# Fitting a minibinder to an Spx/MgsR family regulator

A phenylalanine ring projects from a helix of the target, with methionine and leucine side chains nearby and charged residues around the edges of the site. This surface belongs to the Spx/MgsR family RNA polymerase-binding regulatory protein of *Lactococcus garvieae*, and the binder facing it is an 80-residue helical miniprotein.

Target sequence: MIKIYTTSSASSRKAIDWLVSHNLNFKEINWKSHSMTMEEFFKILSLTEKGISEIISKKCLAYHTFSTSLNNLTLEEVFMCVQAQKALLRVPLIFDEHHLQVGFNSDDIRQFIPREVRKVKRNY

Starting binder: SLEEIIREVAEELAEILASQLNIRLSSEEIFEIILSLAQEPEVREEVEEVEREEPSAEARREMKRIFRIYLYEYLYEQSQ

In silico complex, binder last:
Amino acid sequence: MIKIYTTSSASSRKAIDWLVSHNLNFKEINWKSHSMTMEEFFKILSLTEKGISEIISKKCLAYHTFSTSLNNLTLEEVFMCVQAQKALLRVPLIFDEHHLQVGFNSDDIRQFIPREVRKVKRNY
Amino acid sequence: SLEEIIREVAEELAEILASQLNIRLSSEEIFEIILSLAQEPEVREEVEEVEREEPSAEARREMKRIFRIYLYEYLYEQSQ
């Protein structure tokens, strides 16, 4: 099941419109009011290639304090910071069991389309 | 080889976990955990499917993704 964390931003609306236009099933989660679980946080982290830096907004006011502290925070403390300071998380955040898209990119979001291409023959 | 791929992702994860999440596991410790996880039937099946269906470079990236997902799941379960 695709989940998408949204705010009232234009990029969140574009991502929702894209998912609707492609007839994909998804659950929209209003990020400002959502209480993310530690399990959910681990799942999102597991989908990153380079760690938490992929999902943190460098434009938010809290970023400098957060980035300076990062080396000294435990995982639980990082989770609590993101939960308490919702602006730290880059949104829209789109993910399922296997894929992650941070922000809206019309090419990269195609990863959520079911792939018939796996049945295309490869060199055996 | 599968071992080379596991070692590469273990080295990458050791740096990420230490620098960003203050989890101090050596690359050797992460390698052993992932090697053990890779023996599980469901993980083995996912890895074998990727090897069959993807070109070599894409298969490598997909296998590393699988190993990251299962390692984080393991770490979460250990924290419970």

The binder initially meets the target in two regions. In the first, Ile16 and Gln20 of helix 1 lie against the target stretch from Lys50 to Ile52, and Leu21 of the following loop touches target Leu45 and Leu75. In the second, Arg65 and Arg68 of helix 4 hydrogen-bond to the target backbone, while Ile69, Tyr72 and Tyr76 follow the target helix that carries Phe42.

All structures here are computed, and every effect on binding is a prediction drawn from a model's assessment of the interface, with nothing measured. Each variant is built from and compared with the template, the best design so far. Substitutions always refer to the binder.

## 1. Positions 21 and 58

The substitutions p.Leu21Phe and p.Glu58Arg give a variant that is predicted to bind better. Phe21 keeps the leucine's contacts with target Leu45 and Leu75 and also reaches Ile52 and Val78, although a backbone hydrogen bond to Leu75 is lost. A larger nonpolar side chain plausibly suits this hydrophobic patch. Binder position 58, on helix 4, has no lasting contact before or after, but its change of charge may still contribute. Both substitutions enter the template.

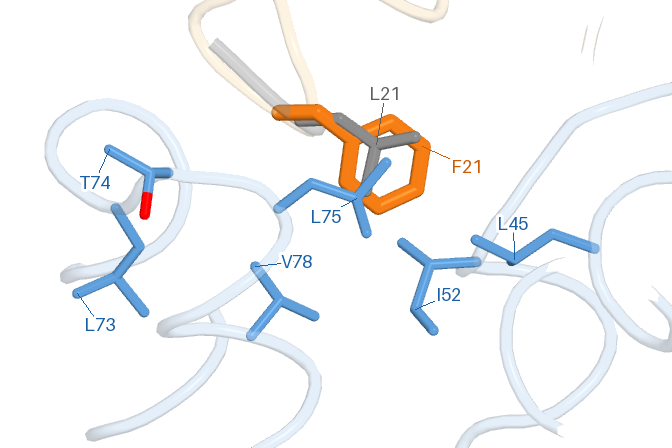
The p.Leu21Phe substitution, with the old side chain in gray, the new one in orange, and target residues including Leu45, Ile52, Leu75 and Val78 in blue. Each close-up shows one of several predicted models, with close polar atoms joined by dashes; the description keeps to bonds found in a majority of the models.

## 2. Positions 20 and 62

With p.Gln20Ile and p.Glu62Gln, the design ranks far worse. Binder Gln20 hydrogen-bonds to the backbone of target Lys50 and Ile52, which an isoleucine side chain cannot do. Since binder Glu62, on helix 4, has no regular partner, position 20 is the likelier cause, although the variant cannot be placed reliably on the target.

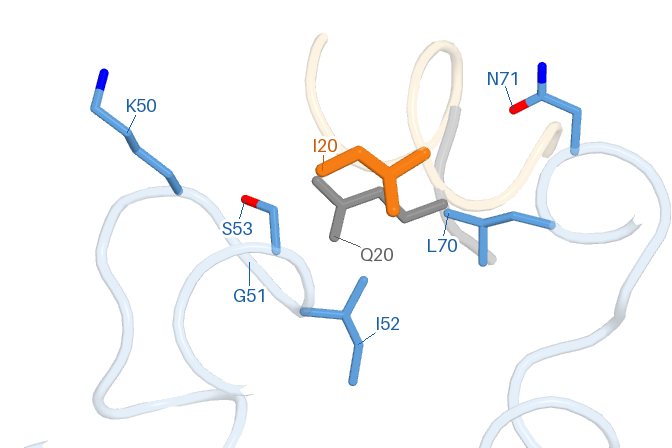
The p.Gln20Ile substitution beside target Lys50, Gly51, Ile52 and Leu70.

## 3. Positions 75 and 76

The predicted effect of p.Leu75Tyr with p.Tyr76Phe is strongly negative. Binder Leu75 only grazes target Phe42, and its replacement finds no stable partner. Binder Phe76 stays against target Met38 and Phe42 but trades Glu39 for Glu76. The binder also shifts, and its Glu53 loses a salt bridge to target Arg115. Either change to helix 4 could be responsible.

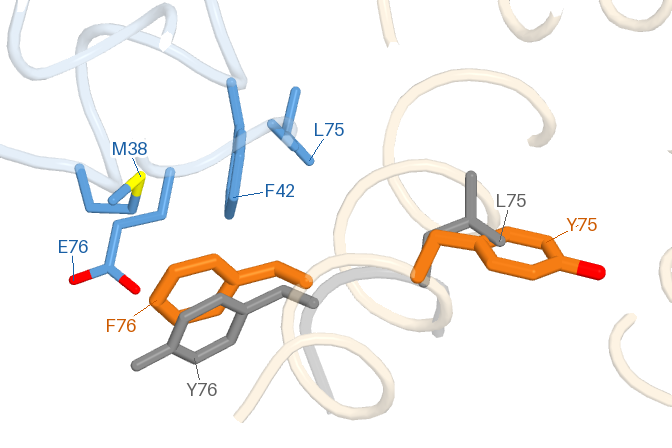
The p.Leu75Tyr and p.Tyr76Phe substitutions near target Met38, Phe42, Leu75 and Glu76, with the old binder overlaid on the new pose.

## 4. Positions 54 and 65

Combining p.Glu54Arg and p.Arg65Asn is predicted to be harmless but brings no gain, so the template stays. Loop position 54 gives up salt bridges to target Arg115 and Arg122 and places a positive charge near Arg118. Position 65 exchanges hydrogen bonds to target His98 for packing against Leu47 as the binder moves. These polar contacts appear dispensable, or the new pose compensates for them.

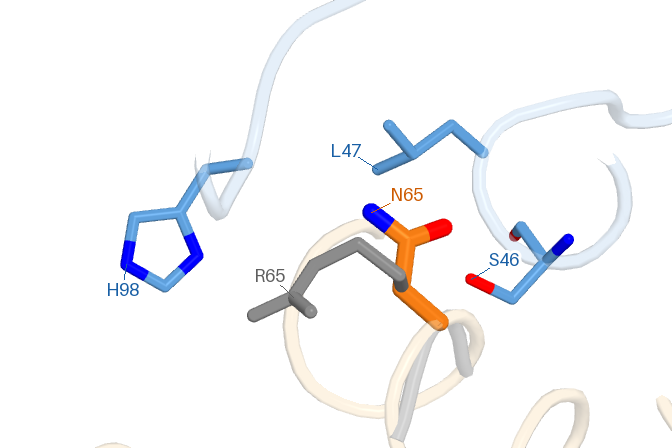
The p.Arg65Asn substitution near target Ser46, Leu47 and His98, with the old binder overlaid on the new pose.

## 5. Positions 58 and 76

A variant carrying p.Arg58Ser and p.Tyr76Leu is predicted to bind worse. Ser58 gains a hydrogen bond to target Arg115. Leu76 touches only target Phe42, whereas tyrosine also covers Met38 and Glu39. That smaller footprint may contribute in this combination, but its effect cannot be separated from the loss of the arginine.

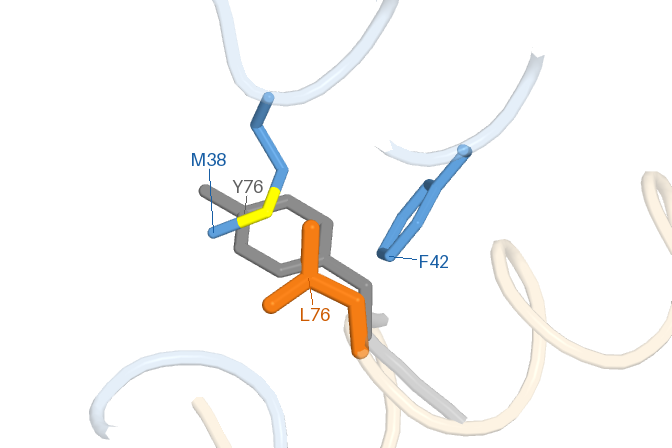
The p.Tyr76Leu substitution beside target Met38 and Phe42, with the old binder overlaid on the new pose.

## 6. Positions 20 and 76

Under p.Gln20Glu and p.Tyr76Phe, the modelled interface deteriorates sharply. Phe76 retains the tyrosine's partners. Glu20 packs much as glutamine does but loses the hydrogen bond to the backbone of target Lys50. A glutamine amide can both donate and accept hydrogen bonds, whereas a carboxylate only accepts them and is costly to bury. This difference may explain much of the decline.

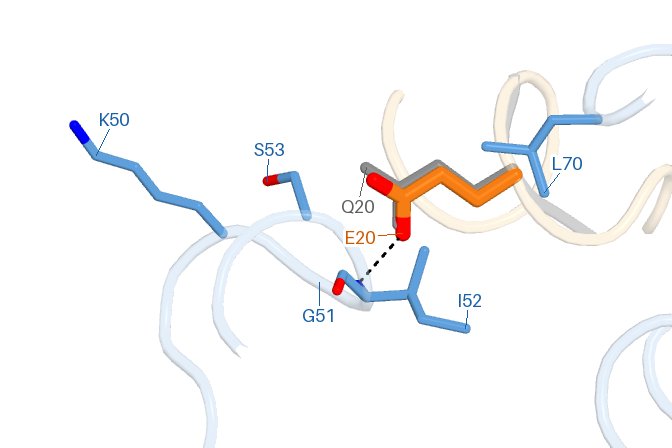
The p.Gln20Glu substitution against target Lys50, Gly51, Ile52 and Leu70.

## 7. Positions 20 and 21

Together, p.Gln20Val and p.Phe21Met are predicted to be very harmful. No trustworthy arrangement of the complex emerges, so only the old contacts offer clues. Valine removes the amide that bonds to the target backbone, while methionine puts a flexible chain where the ring meets target Leu45, Ile52, Leu75 and Val78.

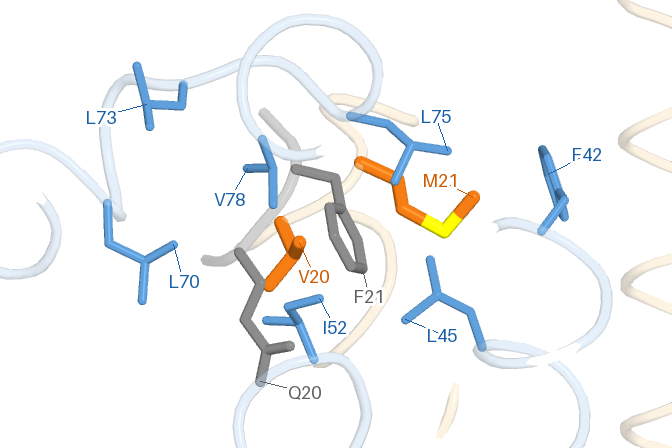
The p.Gln20Val and p.Phe21Met substitutions among target Leu45, Ile52, Leu70, Leu75 and Val78.

## 8. Positions 22 and 75

The pair p.Asn22Ile and p.Leu75Tyr ranks much worse. Loop residue Asn22 only brushes the target, whereas Ile22 settles against target Ile52, Leu75 and Val78. Binder Tyr75 also reaches target Leu75. However, the pose changes and binder Gln20 loses its hold on target Gly51 and Ile52. The new hydrophobic contacts seem to come at the expense of more useful ones.

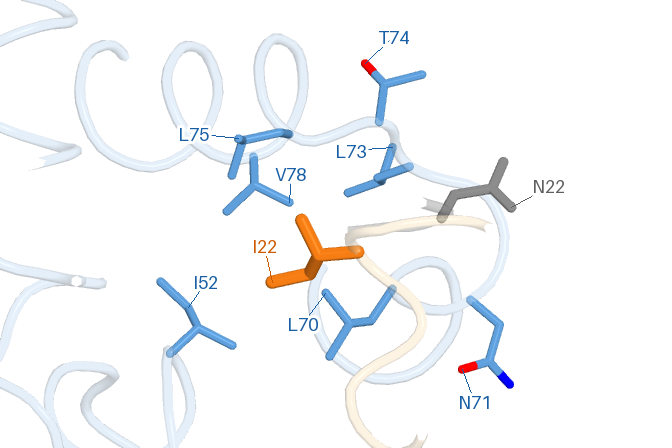
The p.Asn22Ile substitution near target Ile52, Asn71, Leu75 and Val78.

## 9. Positions 21 and 54

Introducing p.Phe21Leu and p.Glu54Ser leaves predicted binding about the same. Leu21 lets go of target Ile52 and Val78 but recovers its backbone hydrogen bond to Leu75, and Ser54 lacks the glutamate's salt bridges. Leucine thus appears adequate here, which cautions against crediting the first variant's gain to phenylalanine alone. The template keeps Phe21 and Glu54.

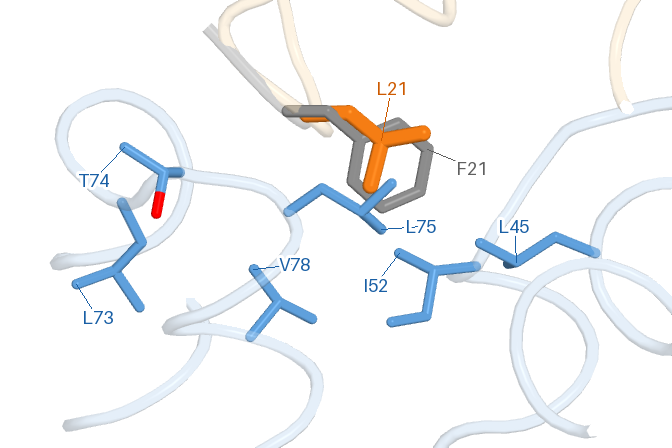
The p.Phe21Leu substitution among target Leu45, Ile52, Leu75 and Val78.

## 10. Positions 68 and 76

For p.Arg68Lys with p.Tyr76Leu, the predicted effect is roughly neutral, and neither is kept. Lys68 preserves both the positive charge and the hydrogen bond to the backbone of target Thr48. In a shifted pose, Leu76 touches target Met38 and Phe42 but misses Glu39. An aromatic ring at binder position 76 is apparently not required in every setting.

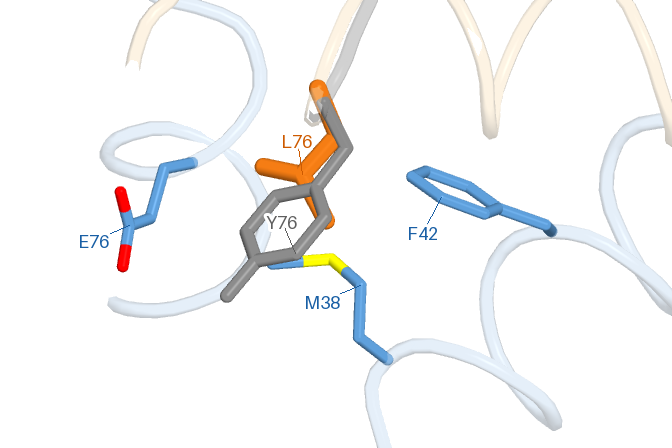
The p.Tyr76Leu substitution near target Met38, Phe42 and Glu76, with the old binder overlaid on the new pose.

## 11. Positions 69 and 72

With p.Ile69Val and p.Tyr72Met, the design is predicted to bind far worse. In the template, Ile69 rests on target Ser46 and Leu47, and Tyr72 on target Leu45 and Ser46. The variant has no well-defined placement. Both replacements are nonpolar but smaller, suggesting that this face of helix 4 depends on size and shape as well as hydrophobicity.

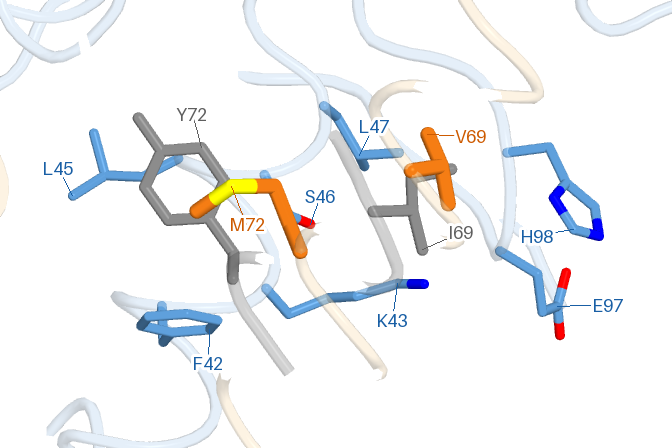
The p.Ile69Val and p.Tyr72Met substitutions facing target Phe42, Leu45, Ser46 and Leu47.

## 12. Positions 16 and 21

The substitutions p.Ile16Met and p.Phe21Tyr have a large negative predicted effect. Met16 keeps target Lys50 and adds Gly51. Tyr21 gains a hydrogen bond to the backbone of target Ile52 but loses Val78. These modest changes do not readily explain the result. Burying a hydroxyl among nonpolar groups may be costly, as may exchanging isoleucine for a more flexible chain.

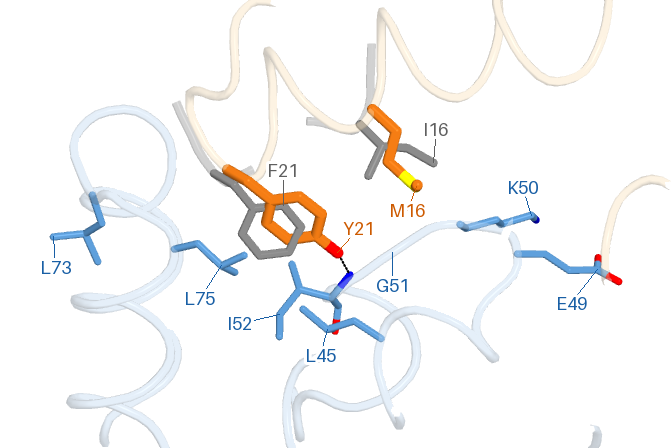
The p.Ile16Met and p.Phe21Tyr substitutions near target Leu45, Lys50, Gly51, Ile52 and Leu75.

## 13. Positions 58 and 72

The variant with p.Arg58Tyr and p.Tyr72Arg ranks far worse, and its position on the target is uncertain. Arg58 has no persistent contact to lose, while Tyr72 lies against target Leu45 and Ser46. A flexible, charged arginine is probably a poor substitute for that broad ring.

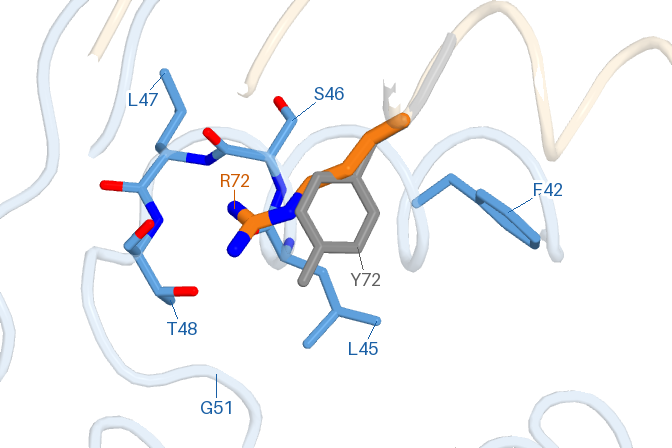
The p.Tyr72Arg substitution near target Phe42, Leu45 and Ser46, with the variant overlaid on the earlier design's pose.

## 14. Positions 54 and 58

Pairing p.Glu54Asp with p.Arg58Trp is predicted to make little difference, and the template is retained. Asp54, shorter than glutamate, loses the salt bridges to target Arg115 and Arg122, while Trp58 just skims target His98 in an altered pose. Tolerance of such different side chains suggests that both positions are peripheral.

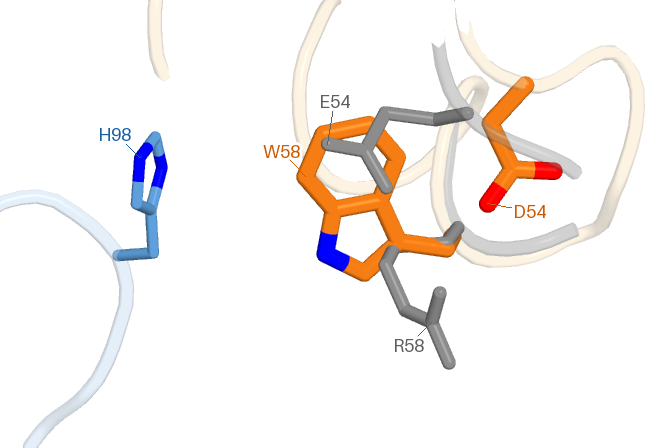
The p.Glu54Asp and p.Arg58Trp substitutions and target His98, with the old binder overlaid on the new pose.

## 15. Positions 58 and 76

The modelled interface deteriorates when p.Arg58Ser accompanies p.Tyr76Arg. Ser58 makes no lasting contact. Arg76 lies against target Met38 and Phe42 but loses the tyrosine's contact with Glu39, despite their opposite charges. An unpaired charge beside nonpolar residues may be unfavorable, though the serine could also be responsible.

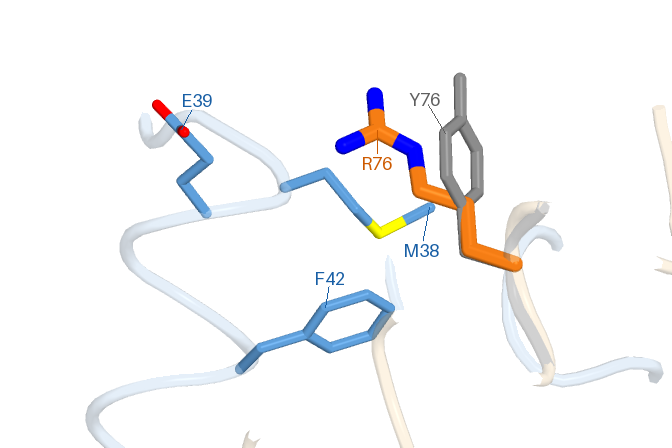
The p.Tyr76Arg substitution beside target Met38, Glu39 and Phe42, with the old binder overlaid on the new pose.

## 16. Positions 58 and 76

Combining p.Arg58Ile and p.Tyr76Leu is predicted to be severely harmful. Leu76 keeps target Glu39 and Phe42 but loses Met38, and Ile58 has no steady partner. Leucine at position 76 touches target Met38 in neutral variant 10 and misses it here and in variant 5, hinting that this contact matters. The accompanying substitutions differ, however, so the inference is tentative.

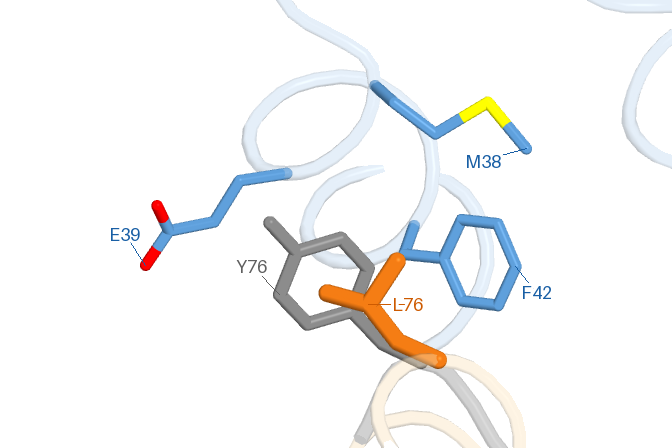
The p.Tyr76Leu substitution beside target Met38, Glu39 and Phe42.

## 17. Positions 22 and 72

A design bearing p.Asn22Ser and p.Tyr72Ala is predicted to bind much worse. It yields no dependable pose. Binder Asn22 makes only glancing contacts, whereas alanine at position 72 removes the whole ring from target Leu45 and Ser46. Together with variants 11 and 13, this points to Tyr72 as an anchor, although none changes it alone.

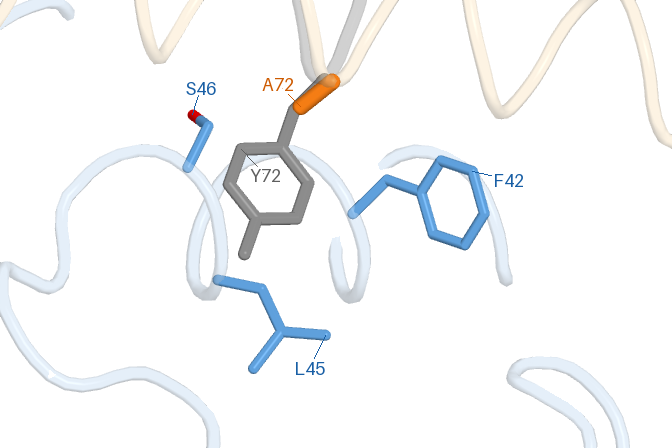
The p.Tyr72Ala substitution opposite target Phe42, Leu45 and Ser46.

## 18. Positions 9 and 73

With p.Val9Thr and p.Glu73Arg, the modelled interface improves. Position 9, on helix 1, has no steady contact in either form. Glu73 on helix 4 also lacks a partner, but Arg73 forms a salt bridge with target Glu39. Placing a complementary charge beside the hydrophobic contacts is the likeliest explanation, although threonine may contribute. Elsewhere, binder Glu62 gains a hydrogen bond to target His98, and binder Phe21 loses target Ile52. Both substitutions enter the template.

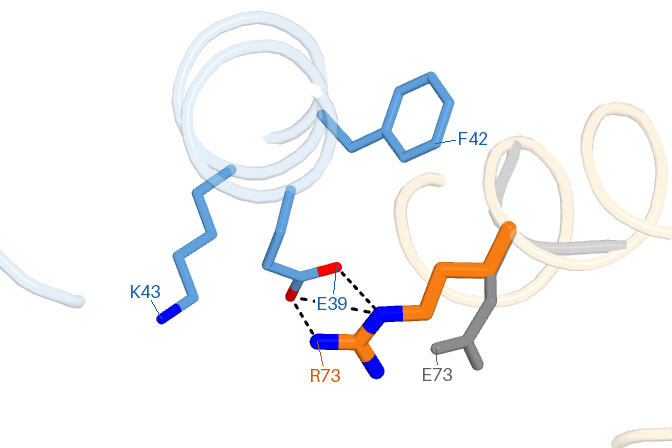
The p.Glu73Arg substitution near target Glu39, Phe42 and Lys43, with the old binder overlaid on the new pose.

## 19. Positions 16 and 62

Adding p.Ile16Ala and p.Glu62Gln makes the design rank far worse than the new template. Ile16 rests on target Lys50 and Gly51, whereas alanine scarcely reaches Lys50. Gln62 still contacts target His98, now hydrogen-bonding to its backbone. Lost packing at position 16 is a plausible cause, but p.Glu62Gln also occurs in variant 2 and cannot be assumed harmless.

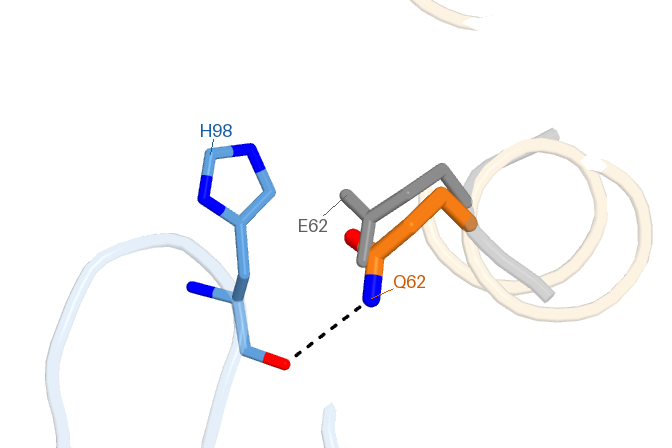
The p.Glu62Gln substitution beside target His98.

## The resulting design

The best design is variant 18, which carries p.Val9Thr, p.Leu21Phe, p.Glu58Arg and p.Glu73Arg. It is predicted to bind far better than the starting binder, and its interface is modelled with confidence.

Final binder: SLEEIIRETAEELAEILASQFNIRLSSEEIFEIILSLAQEPEVREEVEEVEREEPSARARREMKRIFRIYLYRYLYEQSQ

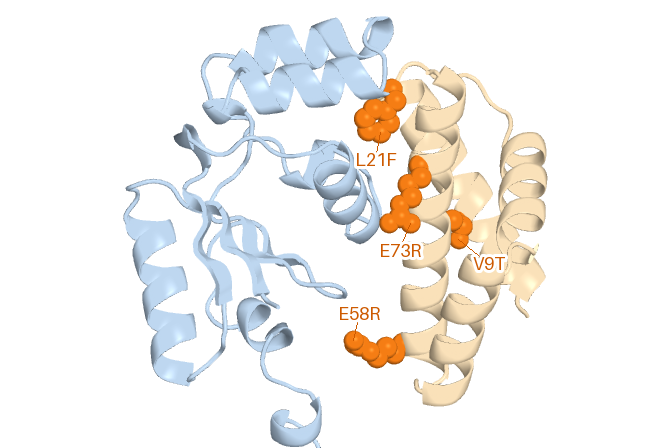
The whole final complex, with the target in pale blue, the binder in pale orange, and side chains that differ from the start as orange spheres.

## What this target wants from a binder

Because the substitutions come in pairs, preferences at single positions remain inferences. Around helix 1, the predictions favor glutamine at binder position 20, where its amide bonds to the backbone of target Lys50 and Ile52. They also favor isoleucine at position 16 and either phenylalanine or leucine at position 21, the latter position facing target Leu45 and Leu75.

On helix 4, they favor keeping Ile69 and Tyr72 against the target helix around Phe42, Leu45 and Ser46. Binder position 76 appears best served by tyrosine covering target Met38 and Phe42, with leucine tolerated in one combination. Arginine or lysine at position 68 can bond to the backbone of target Thr48, and arginine at position 73 complements target Glu39. Binder positions 54 and 65 seem more permissive, while the evidence at position 58 is mixed.

The predictions argue against replacing the amide at position 20, shrinking the side chains at positions 16, 69 and 72, putting a charge at position 72, or introducing tyrosine at position 21 or 75. They also disfavor extra hydrophobic contacts that pull binder Gln20 away from the target backbone.